Mutating a nanobody against a bacterial ester cyclase

The target was an ester cyclase from the Terrabacteria group.

Target sequence: MGTDIALRFYDVYNRQDVGLLDELLAADYVGEVNGTKIVGAAAAKEFIGAFLAGFPDVQYTVHDVVAQADKVVARWTATATHQGSFAGIEPTGKDVTMLGITIFQVAEGKIRGLWNNWDLFGLLQQLRSS

Starting nanobody, numbered sequentially along the chain: QVQLVESGGGLVQAGGSLRLSCAASGSISSDNVMGWYRQAPGKQRELVAAINNAGRTDYADSVKGRFTISRDNAKNTVYLQMNSLKPGDTAVYYCNLVALPGALFEDYWGQGTQVTVSS

Co-folded model of the target and the binder:
């Protein structure tokens, strides 16, 4: 139940459907990505939309899931092609692989929050290498 | 808004040393990447060195063993110690920060500081 809701979150990326966040996120949703808080569904859509603009073909694969109490932990990789501006870097056309772990907090059939830690340094190395 | 203030550039003889500093001010996420890029006349801007808040580093092959990047997280300041300088190191050096200050990924650049290495 909680695992299903958490894993549907990756359909936002895999199907490029930010509108799905209105079904998945609680009214009091707060996400934290590498220490930055993203408060509410509107900010989450803007954040994910900006990522999809840089990487419109991104595909997340979940490798491990661990669930206990109201928490679901997903270890994932994502692959994409750098096709739009990202972090001020103009499209490079490079294929990239991203690694990360997300902890979801699920309450009353909704995602109330998440903590996402992912390898920003590694992505930037891939985009800015020769 | 994030502002980057660079210092430490100048003229130096080949074989000499310089230390660049770049202080970042403003609201910055705890996970960020700071670094130095350089651009010589007629060339593309290239990575020199990068460092994240945990101390993971990356260096261009041309500077490995001669340059050391470091940071002071309490001051949000990155340093580039440049030893054994060569005329080929002559360039404008730019400080760079990539962070998540809000809902968007942002990169920030300093104005650049000239490093000139004479023979």
């Amino acid at each position: 139940m909680g695992t299903d809701i958490a894993l549907r979150f990756y359909d936002v990326y895999n199907r490029q459907d930010v509108g799905l966040l209105d079904e998945l996120l609680a009214a009091d949703y707060v996400g934290e990505v590498n220490g930055t808080k993203i408060v509410g569904a509107a900010a989450a859509k803007e954040f994910i939309g900006a990522f999809l603009a840089g990487f419109p073909d991104v595909q997340y694969t979940v490798h491990d899931v661990v669930a206990q109490a109201d928490k679901v932990v997903a270890r994932w990789t994502a692959t994409a092609t750098h096709q739009g501006s990202f972090a001020g870097i103009e499209p490079t056309g490079k294929d990239v692989t991203m690694l990360g772990i997300t902890i979801f907090q699920v309450a009353e059939g909704k995602i109330r929050g998440l903590w996402n830690n992912w390898d920003l340094f590694g992505l930037l190395q891939q985009l800015r290498s020769s | 808004q994030v502002q980057l203030v660079e210092s430490g550039g100048g003229l130096v003889q080949a074989g000499g040393s310089l230390r660049l500093s770049c202080a970042a001010s403003g609201s910055i996420s705890s996970d960020n990447v700071m670094g130095w890029y350089r651009q010589a006349p007629g060339k593309q801007r290239e990575l020199v060195a990068a460092i994240n808040n945990a101390g993971r580093t990356d260096y261009a092959d041309s500077v490995k063993g001669r340059f050391t990047i470091s940071r002071d997280n309490a001051k949000n300041t990155v340093y580039l110690q440049m030893n054994s300088l060569k005329p080929g190191d002559t360039a404008v050096y730019y400080c760079n920060l990539v962070a998540l200050p809000g809902a968007l990924f942002e990169d920030y650049w300093g104005q650049g500081t000239q490093v000139t290495v004479s023979s």

All structures and outcomes here come from computation, and none was measured.

The first design combined V33→I/I51→V/D58→G, and its predicted hold on the target loosened greatly. In the starting binder, V33 of CDR1 rested against target F121 and L124, while in CDR2, D58 lay against F121 and Q125 and I51 only grazed F121. All three mutations thus altered the surface facing one target helix, but the variant had no reliable pose to show which mattered.

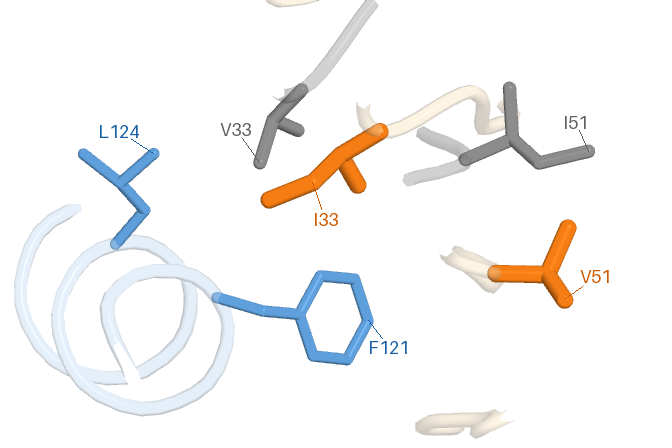
V33→I and I51→V near target F121 and L124, with old side chains gray, new ones orange and target residues blue. In every panel, a dashed line is a polar contact in that particular model; the text goes by what most predictions agree on, which may be fewer bonds.

With D31→N/D58→I/L100→I in place, the binder was predicted to fall far short of the incumbent, still the starting design. Binder D31 had hydrogen-bonded to target N34, and L100 in CDR3 had lain against target V33 and T36, with a backbone hydrogen bond to T36. Removing two carboxylates and moving the leucine's branch toward the backbone could each have disturbed the fit, but no dependable complex emerged.

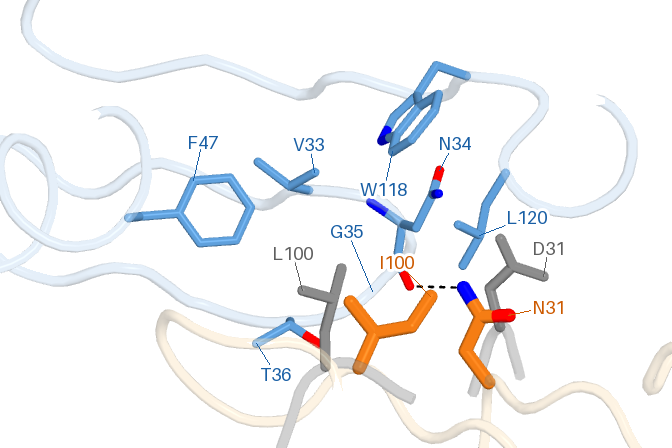
L100→I and D31→N beside target V33, N34 and T36.

The E106→K variant's computed affinity was much higher than the incumbent's. Neither side chain at this CDR3 position made steady contact with the target, and neighboring D107 lost its contact with target G88, so the contacts did not explain the gain. The charge reversal may have suited a target with more acidic than basic residues. This design became the incumbent.

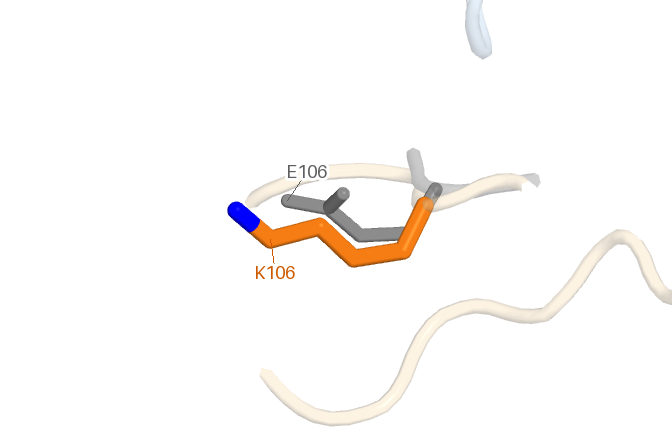
E106→K, with no target residue near enough to be drawn.

When S29→L/R56→N/L100→K was introduced, the predicted grip weakened sharply and no credible pose remained. Binder S29 had only brushed target T36, but R56 in CDR2 had formed a salt bridge with target D119 and leaned on F121. Asparagine could not supply that charge, while lysine brought a charge to where L100 had met target V33, T36 and F47. Either change could have been costly.

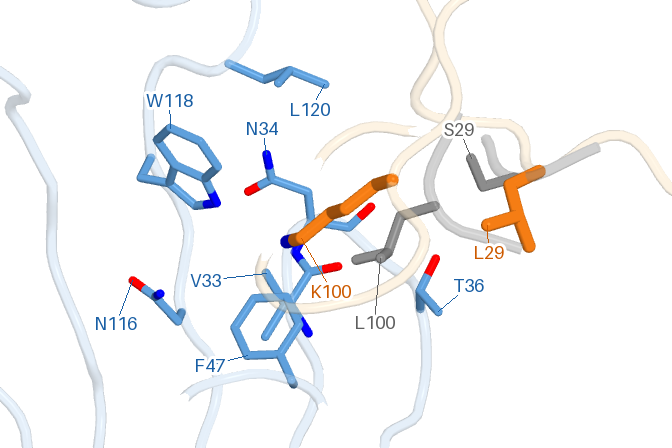
L100→K and S29→L laid onto the earlier design's pose, near target V33, T36 and F47.

With F105→Y, the binder was predicted to outbind the incumbent. This CDR3 ring sat among target F47, F86, A87, W118 and L120. Tyrosine kept all that packing and added a hydrogen bond to W118, while binder D107 regained contact with target G88. The site evidently accommodated an aromatic ring with a polar tip, and the mutation was carried forward.

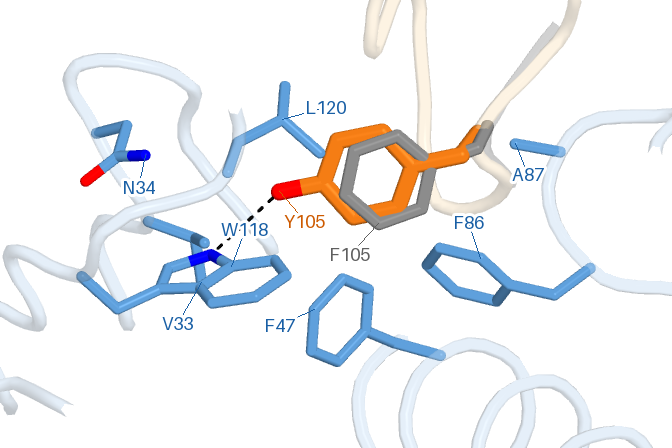
F105→Y among target F47, F86, A87, W118 and L120.

The modelled affinity of the D58→E variant was about the same as the incumbent's. Both acids lay against target F121 and Q125. The longer glutamate reached target R128 to form a salt bridge, but gave up aspartate's hydrogen bond to Q125, and binder framework residue Y37 lost its hydrogen bond to R128. Gains and losses may have cancelled, and the incumbent stayed.

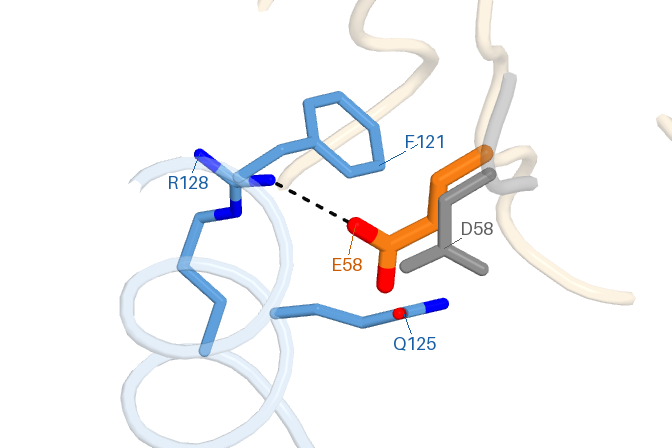
D58→E beside target F121, Q125 and R128.

Once N52→L was present, the predicted hold loosened. Both asparagine and leucine at this CDR2 position touched target F121, so the contacts offered no explanation. A more hydrophobic side chain was not automatically a better partner for an aromatic ring, and N52 was retained.

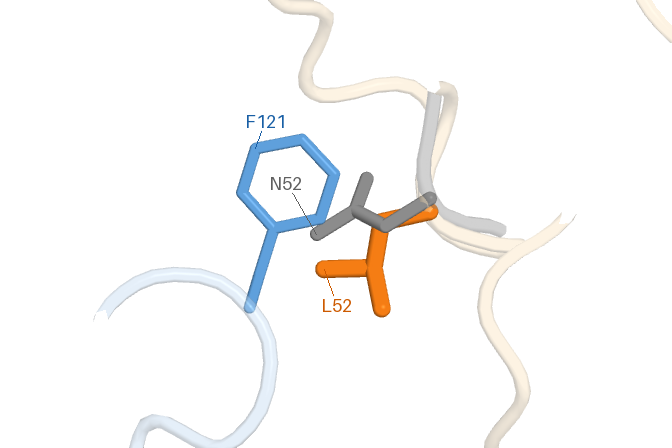
N52→L next to target F121.

With A103→L in place, the binder was expected roughly to match the incumbent. Alanine at this CDR3 position touched target E46, and leucine extended to I38 and A43 as well. However, binder L100 lost contact with target V33, and binder L104 with E46. The loop seemed to trade packing in one place for packing in another, and the mutation was not kept.

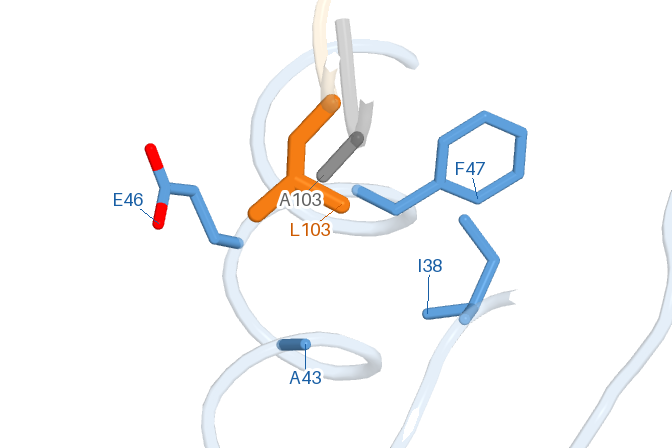
A103→L beside target I38, A43 and E46.

For A50→M, the computed affinity was essentially unchanged. Alanine in CDR2 touched target F121, and the flexible methionine also reached L124 and Q125. There was apparently room for a longer side chain, but filling it brought no clear benefit, so A50 remained.

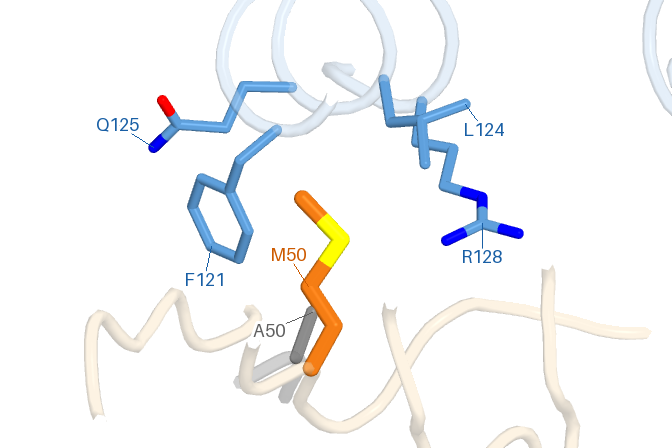
A50→M near target F121, L124 and Q125.

Given Y105→R, the predicted hold became far weaker, and the complex could not be modelled with confidence. Tyrosine had filled the hydrophobic site around target F47, F86 and L120 while hydrogen-bonding to W118. Arginine can also donate hydrogen bonds, but burying its charge among these residues was probably too costly.

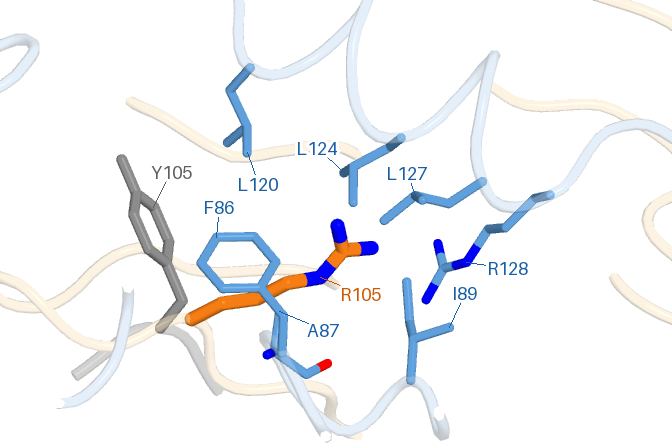
Y105→R laid onto the earlier design's pose, near target F86, A87, L120 and L124.

With Y105→I, the binder was predicted to underperform the incumbent. Isoleucine still touched target F86, A87 and W118, but no longer reached F47 or L120 and could not form the hydrogen bond. Binder A50 also lost contact with target F121. Hydrophobicity alone seemed insufficient here, and the size and flat shape of a ring probably mattered too.

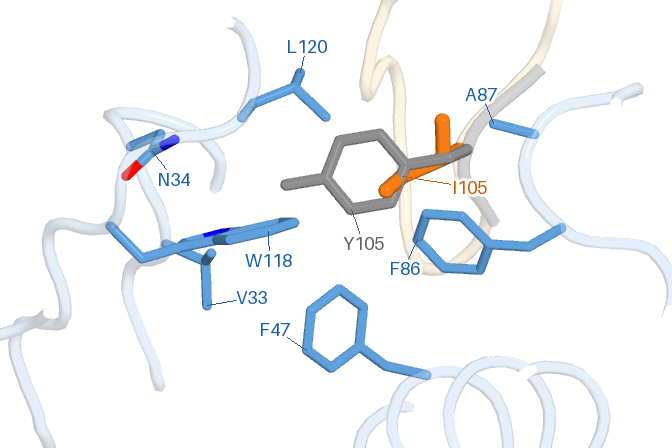
Y105→I among target F47, F86, A87 and W118.

The S30→I/D58→E/D107→G variant had a higher computed affinity than the incumbent and replaced it. In CDR1, S30 had hydrogen-bonded to the backbone of target N34, whereas isoleucine made no steady contact. Binder E58 again exchanged a hydrogen bond to target Q125 for a salt bridge with R128, and binder Y37 lost its packing against R128. In CDR3, D107 had rested on target A87 and G88, and glycine instead formed a backbone-to-backbone hydrogen bond with A87. Because D58→E alone had been neutral, the gain probably required at least one of the other mutations. Glycine's flexibility and the removal of an acid were plausible contributors, but neither was isolated.

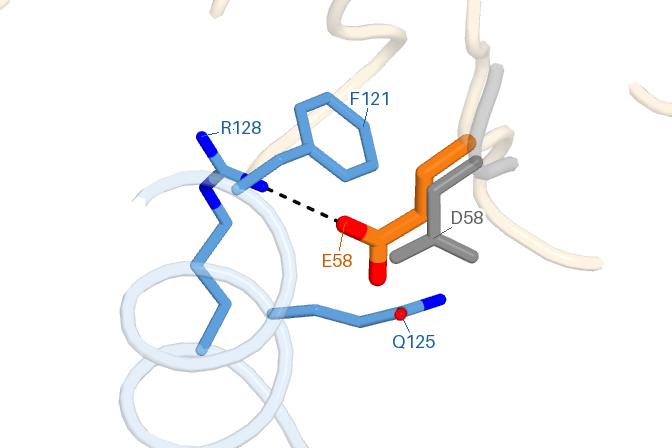
D58→E, one of this design's mutations, beside target F121, Q125 and R128.

When E58→Q/L100→D/L104→F was added, the predicted grip slackened greatly. Binder Q58 hydrogen-bonded to the backbone of target Q125 but lost the R128 salt bridge and the F121 contact. Binder D100 kept only target T36, leaving the hydrophobic V33 and F47. At CDR3 position 104, leucine had touched target E46, whereas phenylalanine lay against A50, F51 and F86. Other contacts shifted too, with binder Y105 gaining a hydrogen bond to target N34 and binder R56 losing one to Q125. The new contacts apparently did not offset the losses, though no single mutation could be blamed.

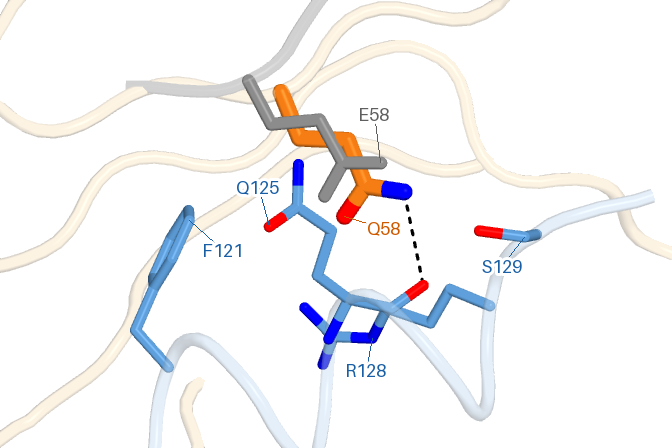
E58→Q, one of this design's mutations, near target F121, Q125 and R128.

With R56→I/Y105→I/K106→Y in place, the binder was expected to trail the incumbent by a wide margin. Binder I56 still touched target F121 but lost the salt bridge with D119 and the hydrogen bond to Q125. Binder I105 reached target F47 this time, yet again lacked the L120 contact and the W118 hydrogen bond. Like lysine before it, Y106 only skimmed target A87. Y105→I had already been unfavorable alone, and removing two positive charges may have deepened the loss.

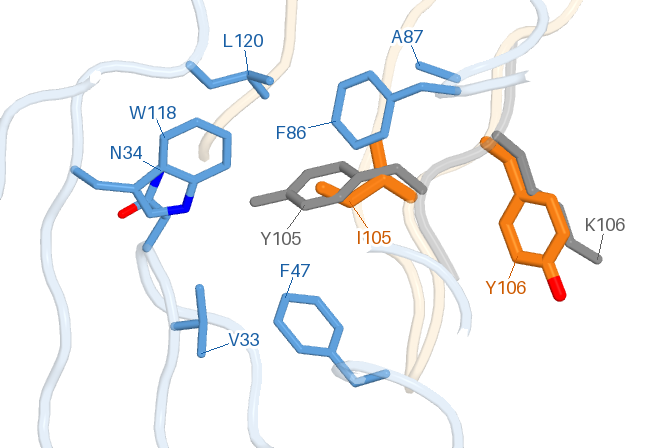
Y105→I and K106→Y near target F47, A87, W118 and L120.

The N52→I/R56→W/A103→M variant's modelled affinity was far below the incumbent's, and its pose was uncertain. Binder N52 and R56 had both touched target F121, and A103 had touched E46. Tryptophan could not replace the salt bridge to target D119, and a hydrophobic residue at position 52 had been unfavorable before. Both were plausible causes, but their effects could not be separated.

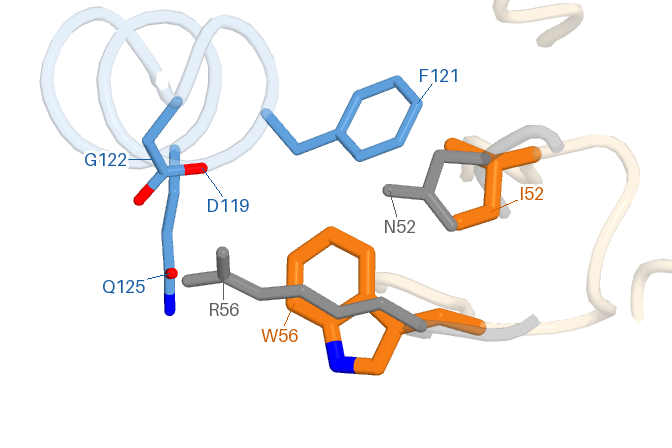
R56→W and N52→I near target D119, F121 and Q125.

The best design overall therefore carried S30→I/D58→E/F105→Y/E106→K/D107→G. It had a confidently modelled interface and was predicted to bind far better than the starting nanobody.

Final sequence: QVQLVESGGGLVQAGGSLRLSCAASGSISIDNVMGWYRQAPGKQRELVAAINNAGRTEYADSVKGRFTISRDNAKNTVYLQMNSLKPGDTAVYYCNLVALPGALYKGYWGQGTQVTVSS

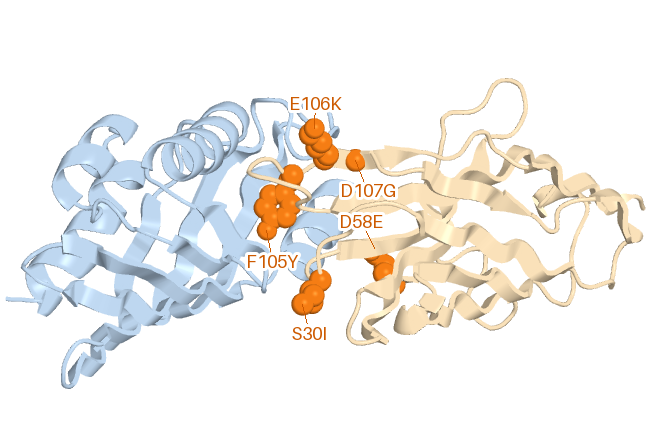
The final complex, with the target pale blue, the binder pale orange and side chains that differ from the start as orange spheres.

Against this target, the predictions favor an aromatic residue at binder position 105, preferably tyrosine, to fill the site formed by target F47, F86, A87, W118 and L120 and to hydrogen-bond to W118. Arginine and isoleucine should be avoided there. Beside it, they favor lysine over glutamate at 106 and, less certainly, glycine at 107 against the backbone of target A87.

The target helix bearing F121, L124, Q125 and R128 calls for nonpolar packing from binder V33, A50 and V98, bordered by polar side chains: asparagine rather than leucine at 52, arginine at 56 to pair with target D119, and either acid at 58. Binder L100, against target V33, T36 and F47, also looks worth keeping. Every design that replaced R56 or L100, or removed the acid at 58, was predicted to bind far worse, although each carried other mutations too. Extra hydrophobic bulk at binder positions 50 and 103 added contacts but no predicted affinity.